The target is an immunity protein from Enterobacterales, possibly a single domain of it: MINFKEMIERESVENILLYLAPLRSFPDIDNMFVRYKFEIIEKGLLYPAYANLLKGGMFIEDEKGHTRKGPNWKEPEFVTKKKYGIE

The starting nanobody, numbered sequentially along its chain: DVQLVESGGGSVQAGGSLRLSCAASGKISNINLMGWFRQAPGKEREGVAAGVRGSDITYYADSVKGRFTVSLDNAENTVYLQMNSLKPEDTALYYCAAMEIVRIPGYGYRSRFYWGQGTQVTVSS

Co-folded model of the target and the binder:
Amino acid sequence: MINFKEMIERESVENILLYLAPLRSFPDIDNMFVRYKFEIIEKGLLYPAYANLLKGGMFIEDEKGHTRKGPNWKEPEFVTKKKYGIE
Amino acid sequence: DVQLVESGGGSVQAGGSLRLSCAASGKISNINLMGWFRQAPGKEREGVAAGVRGSDITYYADSVKGRFTVSLDNAENTVYLQMNSLKPEDTALYYCAAMEIVRIPGYGYRSRFYWGQGTQVTVSS
Repeated sequence: MINFKEMIERESVENILLYLAPLRSFPDIDNMFVRYKFEIIEKGLLYPAYANLLKGGMFIEDEKGHTRKGPNWKEPEFVTKKKYGIE
Repeated sequence: DVQLVESGGGSVQAGGSLRLSCAASGKISNINLMGWFRQAPGKEREGVAAGVRGSDITYYADSVKGRFTVSLDNAENTVYLQMNSLKPEDTALYYCAAMEIVRIPGYGYRSRFYWGQGTQVTVSS
């Protein structure tokens, strides 16, 4: 059982996106930030972070516009360390 | 081309209540979130309360939890703020806000905020 509250409160926006963007829709990710860290939404920080990761090759978009791992994608450390109940 | 029309501000004594409303019109299909921000003189604008359209997800600033309630009426595309147990520190210009999420192929997504003109809330001690 994943503790999304602690994850979103403690991890960088970029690292959260590296984990969640291949797995969840953007409305779902946006809603998690509304619930757990509204300042990211208020300051408009979520989508510029995604755009930078996409430009940097960490993500690619498939033919339907869904986010996939790109050639430069790397697993964030909190996932590797199985923090917040991951795995 | 989203227009926000606010109402409900005014003056009230401490402990009183006010209800703000804000109707959205125009190209509202991509609006994900509606809510309220406020700015007191000499302070930065801060988020007060917000709701996600089509869900029960809400945000409240710590300073208003238990006193303020945000609600959305999807049929009228209207967001409300019920403000109870008002304090002098709630005195501010209150802005209605709406956020859309727009997909830009090859760039990802962008958020865009739309703002109302603001309505003054004044709470006297």

All structures and binding changes described here come from computation, and none has been measured.

The first candidate is R103Y+Y109F, in the binder's CDR3. Arg103 forms a salt bridge with target Glu61 and touches Gly65, while Tyr109 lies against target Phe26 and Tyr47. The pair is predicted to be tolerated, without gain, and the starting design remains the incumbent. Tyr103 hydrogen-bonds to Glu61 and Phe109 keeps both aromatic neighbours, so a neutral donor can apparently stand in for the charge.

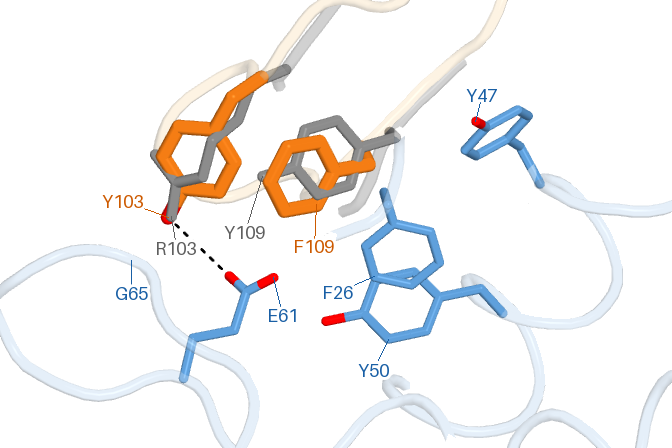
R103Y+Y109F near target Phe26, Tyr47 and Glu61, with old side chains gray, new ones orange and target residues blue. Dashes in these pictures mark polar contacts in a single prediction; some don't hold up in repeat predictions, and the text doesn't count them.

V52W replaces a CDR2 valine that rests on Asn31 and Val34 of a target helix. Predicted affinity decreases sharply. The model cannot place this binder reliably, perhaps because an indole is too large for the space against the helix.

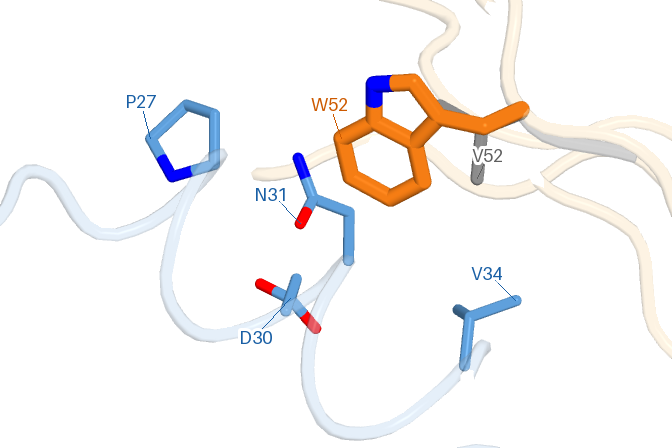
V52W beside target Asp30, Asn31 and Val34.

Y109F alone removes the hydroxyl from the ring that meets target Phe26 and Tyr47. It scores level with the incumbent and is not kept. Phe109 retains both contacts and also reaches target Tyr50, suggesting that the hydroxyl is dispensable in this aromatic patch.

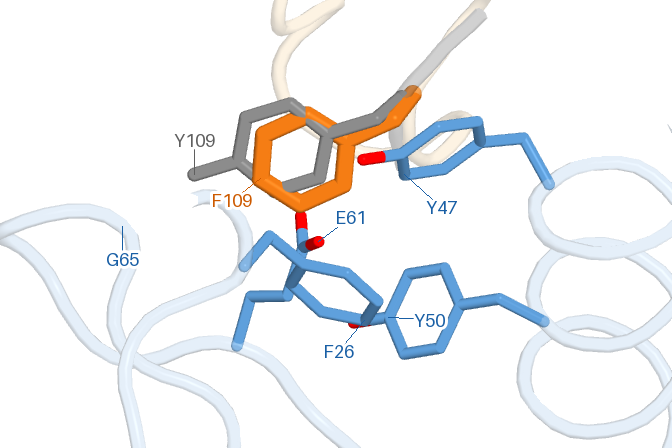
Y109F among target Phe26, Tyr47 and Tyr50.

In CDR2, I57F changes an isoleucine that spans target Asn31, Val34 and Arg35. The substitution is predicted to be severely damaging. Phe57 still meets Asn31 and Arg35 but loses Val34, so a flat ring probably fits this helix face less well than a branched aliphatic group.

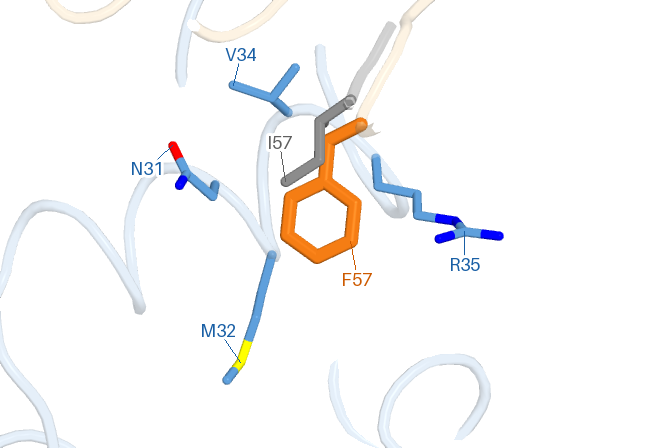
I57F beside target Asn31, Val34 and Arg35.

L33I+Y109E alters CDR1 Leu33, which contacts target Val34 and Phe38, along with Tyr109 at target Phe26 and Tyr47. This candidate scores far below the incumbent. Ile33 loses Phe38, Glu109 loses Tyr47, and binder Met99 shifts from target Ile41 to Asp30. Poorer nonpolar contact at either site could be responsible, as could a carboxylate among aromatic rings.

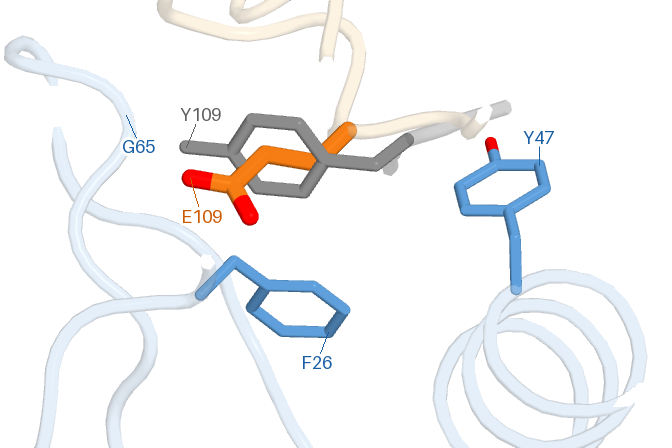
Y109E near target Phe26 and Tyr47.

I57V trims one carbon from the isoleucine on target Asn31, Val34 and Arg35. Predicted affinity increases, and this becomes the incumbent. Val57 keeps the same partners. Elsewhere, the binder's Gly106 backbone gains a hydrogen bond to target Glu61 and Phe113 reaches Glu42, while Gly47 loses its bond to Glu42 and Ile101 leaves Asp30. The smaller side chain may let the whole binder settle differently.

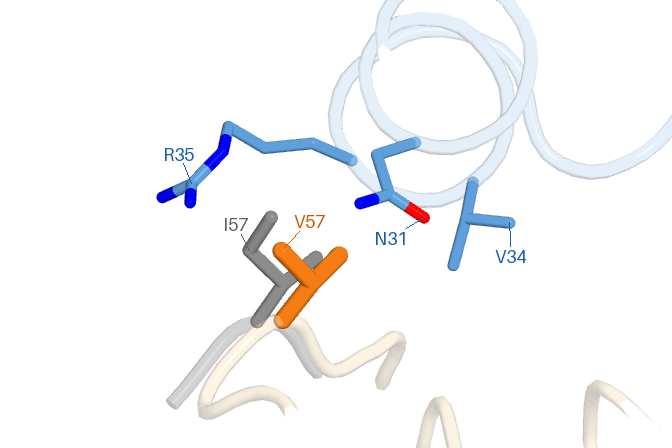
I57V against target Asn31, Val34 and Arg35.

R103S shortens the residue that pairs with target Glu61 and touches Gly65. The change is predicted to be damaging and is dropped. Ser103 makes no lasting contact, and the new interactions of binder Gly106 and Phe113 give way to the earlier arrangement. Since tyrosine is tolerated here, reach seems to matter more than charge.

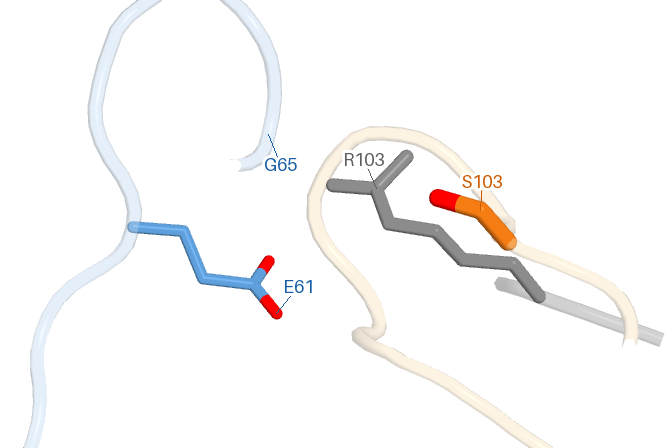
R103S near target Glu61 and Gly65.

Y109S removes a ring that, in this incumbent, touches target Phe26, Tyr47 and Tyr50. There is a large decrease in predicted affinity. No dependable binding arrangement emerges, which is consistent with the ring being an anchor that serine is too small and polar to replace.

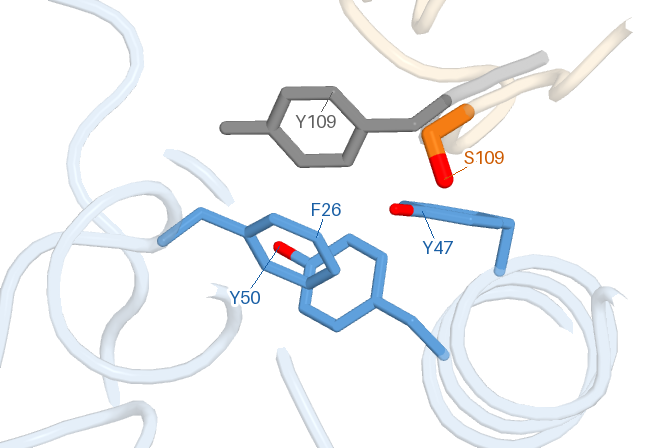
Y109S laid onto the earlier design's pose, with target Phe26, Tyr47 and Tyr50.

M99R+Y107A+F113W changes CDR3 residues that contact target Ile41, Ala51 and Glu42, respectively. The combination is predicted to be advantageous and takes over as incumbent. Arg99 keeps Ile41 and forms a salt bridge with target Asp30, which loses its hydrogen bond to binder Asn32. Trp113 lies against Ile41 and Glu42 and hydrogen-bonds to their backbone, while Ala107 only grazes the target. The new polar interactions are plausible causes, but the contributions cannot be separated.

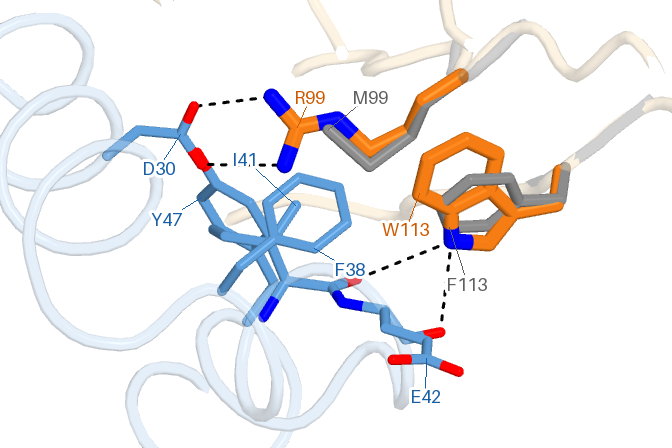
M99R and F113W with target Asp30, Ile41 and Glu42.

R99N+G108N+Y109V replaces the arginine on target Asp30 and Ile41, a glycine that skims Tyr50, Leu54 and Glu61, and the tyrosine on Phe26, Tyr47 and Tyr50. It scores below the incumbent. Asn99 holds no consistent contact, Asn108 meets target Ala51, and Val109 loses Tyr50. Binder Asn32 and Ile101 return to Asp30, but apparently do not make up for the lost salt bridge and ring.

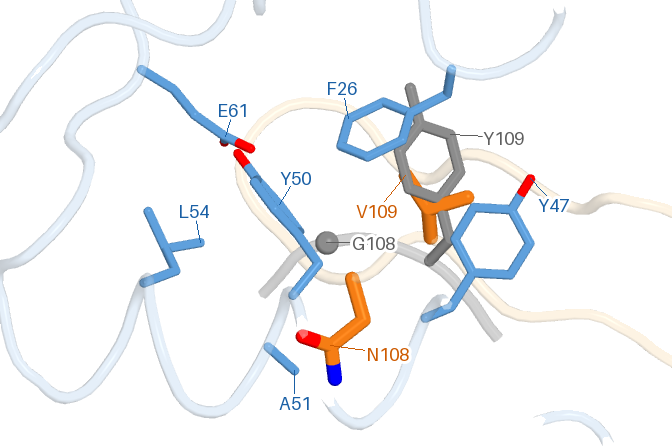
G108N and Y109V near target Phe26, Tyr47, Tyr50 and Ala51.

L33Y+R103N changes the leucine beside target Val34 and the arginine at Glu61 and Gly65. Predicted affinity decreases steeply, and the modelled complex is too uncertain to read. Tyrosine may crowd the helix, and asparagine, like serine, may fall short of Glu61.

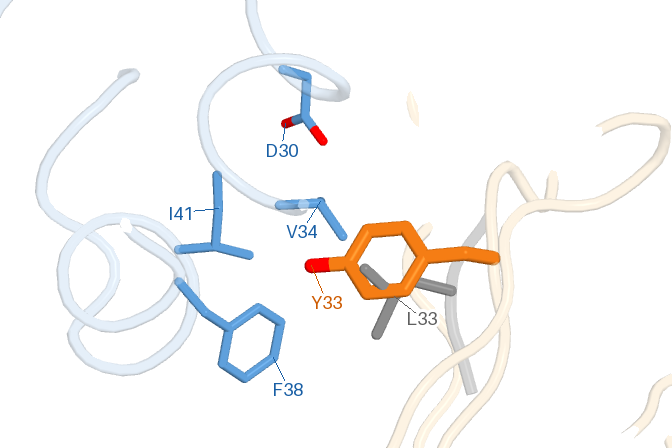
L33Y near target Val34 and Phe38.

In S55H+V57W, both in CDR2, the original serine hardly meets target Asn31 and the valine covers Asn31, Val34 and Arg35. The candidate scores well below the incumbent. His55 remains peripheral, while Trp57 loses Val34 just as Phe57 does, making bulk at position 57 the likelier cause.

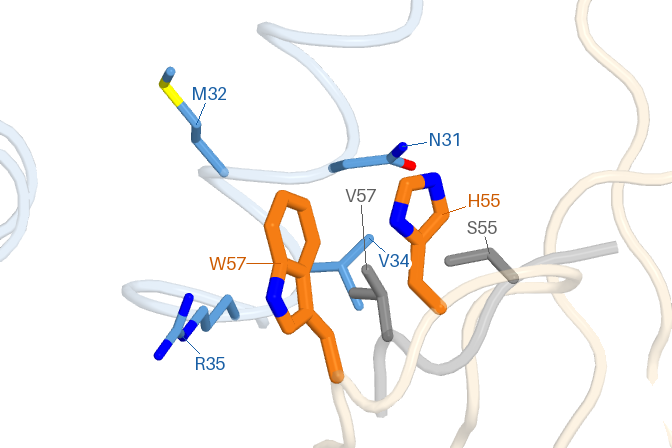
S55H+V57W beside target Asn31, Val34 and Arg35.

G106P replaces the CDR3 glycine whose backbone hydrogen-bonds to target Glu61. Predicted affinity is essentially unchanged, so the incumbent stays. Proline, which has no backbone NH, loses the bond and only brushes Leu54 and Glu61, and binder Arg103 leaves target Gly65. Neither interaction appears essential.

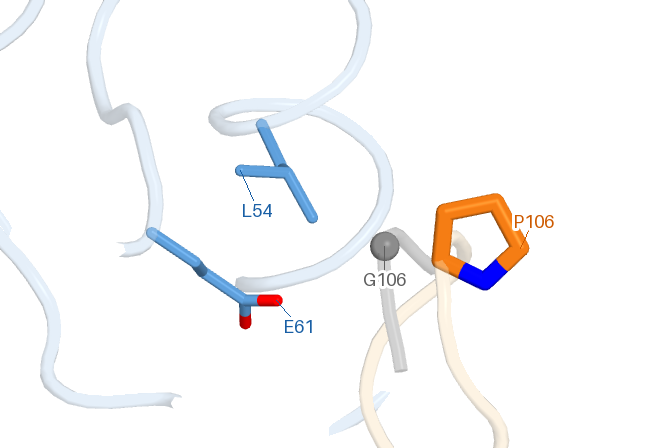
G106P near target Leu54 and Glu61.

G106R+A107Y enlarges that same glycine at target Glu61 and the alanine that grazes Ala51 and Leu54. Both together are predicted to be tolerated but bring no benefit, and are not retained. Arg106 keeps the backbone bond without adding a salt bridge, Tyr107 stays marginal, and Arg103 again leaves Gly65. These side chains probably lie largely outside the interface.

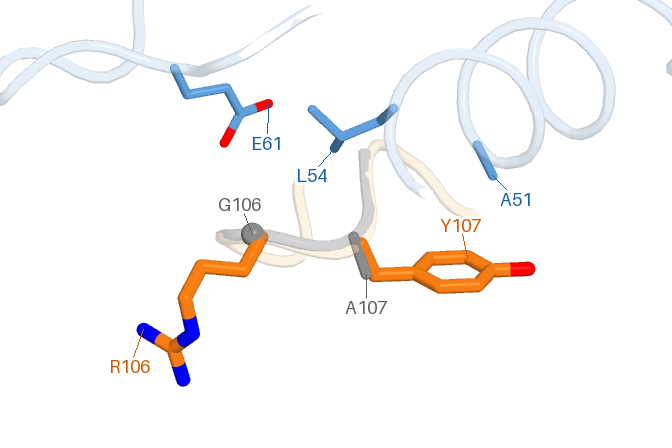
G106R+A107Y near target Ala51, Leu54 and Glu61.

G108S+Y109F modifies the glycine skimming target Tyr50, Leu54 and Glu61 and the tyrosine on Phe26, Tyr47 and Tyr50. This pair scores above the incumbent and replaces it. Ser108 hydrogen-bonds to the backbone of Tyr47 and contacts Tyr50 and Ala51, while Phe109 keeps Phe26 and Tyr47. Y109F alone is neutral in the starting design, which points toward the serine, although the two may act together.

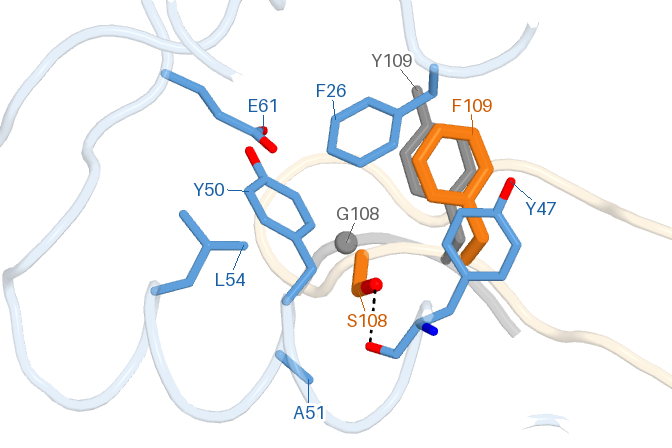
G108S+Y109F with target Phe26, Tyr47, Tyr50 and Ala51.

V57D+Y59W+S111R changes the valine on target Asn31, Val34 and Arg35, a CDR2 tyrosine on Phe38, and a CDR3 serine that scarcely reaches Tyr47. The set is predicted to be highly damaging. Asp57 forms a salt bridge with Arg35 but gives up Asn31 and Val34. Trp59 meets Val34 and Phe38, Arg111 touches target Gly44, and binder Gly106 and Ser108 lose their hydrogen bonds. The new charge pair seemingly cannot offset these losses, though no single substitution can be blamed.

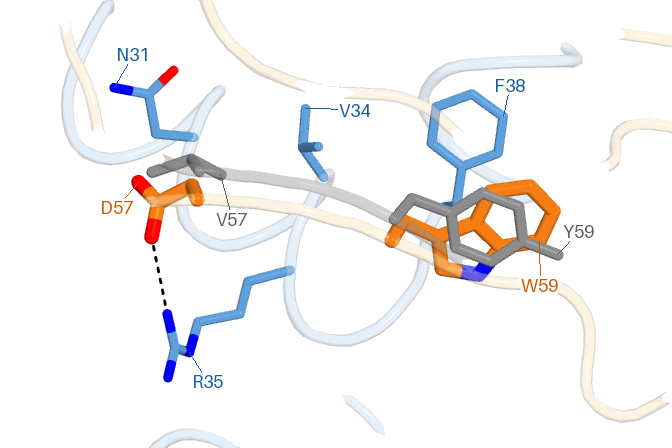
V57D and Y59W with target Val34, Arg35 and Phe38.

R99F+F109Y exchanges the arginine on target Asp30 and Ile41 and restores the hydroxyl to the ring on Phe26 and Tyr47. Predicted affinity decreases. Phe99 keeps Ile41 but cannot pair with Asp30, which returns to binder Asn32, and Tyr109 takes over the Tyr50 contact from Ser108. Because the two rings perform alike at 109 in the starting design, the missing salt bridge is the likelier explanation.

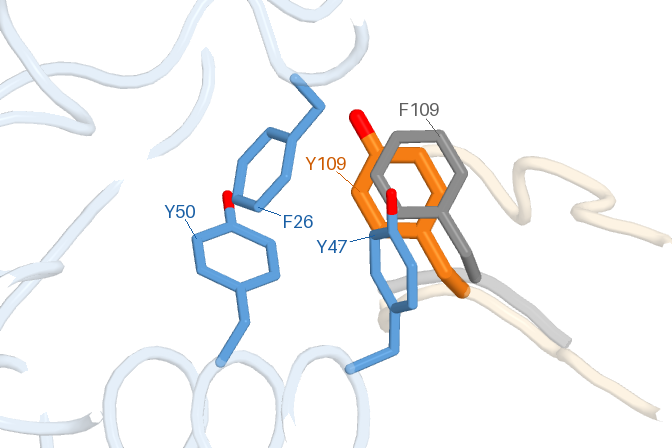
F109Y among target Phe26, Tyr47 and Tyr50.

G54Y+S108G combines a change at a CDR2 glycine that has no regular target partner with removal of the serine on target Tyr47, Tyr50 and Ala51. It scores about the same as the incumbent, which stays. Tyr54 finds no partner either. Gly108 loses the hydrogen bond, but Phe109 picks up Tyr50 and Trp113 bonds to the backbone of target Ile41. These may compensate, and the result cautions against crediting Ser108 alone for the earlier gain.

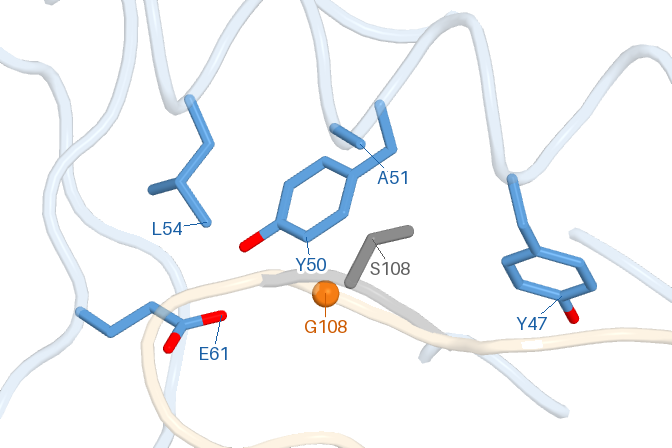
S108G near target Tyr47, Tyr50 and Ala51.

S108D puts a carboxylate in place of the hydroxyl that bonds to the target's Tyr47 backbone, beside Tyr50 and Ala51. The substitution is predicted to be damaging and is not kept. Asp108 makes only glancing contact with Ala51, binder Arg103 and Gly106 lose hydrogen bonds, and Phe109 leaves target Phe26. Since glycine is tolerated, the cost probably comes from a charged group disturbing the loop, more than from the missing hydroxyl.

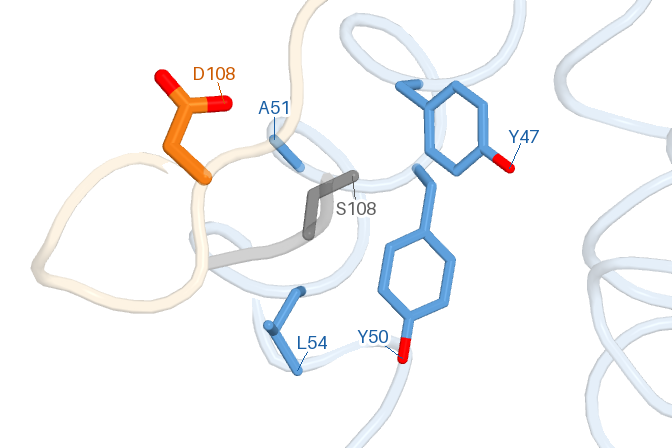
S108D near target Tyr47, Tyr50 and Ala51.

The best design carries I57V+M99R+Y107A+G108S+Y109F+F113W. It scores far above the starting nanobody, and its interface is modelled with confidence.

Its sequence is: DVQLVESGGGSVQAGGSLRLSCAASGKISNINLMGWFRQAPGKEREGVAAGVRGSDVTYYADSVKGRFTVSLDNAENTVYLQMNSLKPEDTALYYCAAREIVRIPGASFRSRWYWGQGTQVTVSS

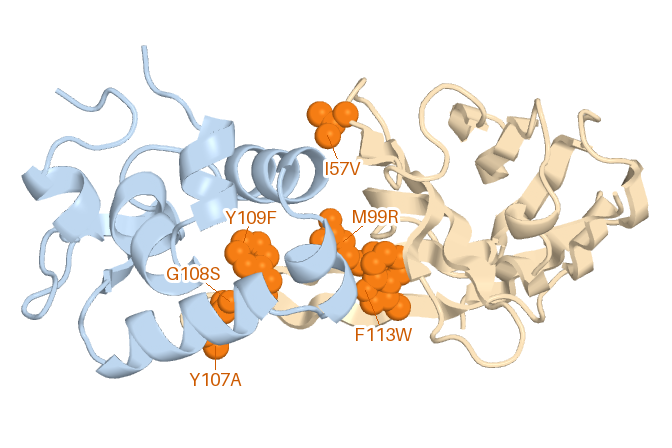
The final complex, with the target pale blue, the binder pale orange and side chains that differ from the start as orange spheres.

Against the target helix bearing Asn31, Val34 and Arg35, the predictions favor compact aliphatic side chains, with valine at binder positions 52 and 57. Tryptophan at 52 and a ring at 57 fare badly, as does the combination containing Asp57. Binder Leu33, Phe37, Ala50 and Tyr59 surround target Phe38 and are sensible to retain, although none is tested alone.

In CDR3, the predictions favor phenylalanine or tyrosine at 109, against target Phe26 and Tyr47, over small or charged residues. Position 103 needs a long hydrogen-bond donor that reaches target Glu61. Arginine at 99, pairing with target Asp30, and tryptophan at 113, on Ile41 and Glu42, are supported only in combination with other substitutions. Position 108 is best kept small and neutral, as serine or glycine, and aspartate should be avoided there. Positions 54, 106 and 107 appear permissive, with little predicted gain from added bulk.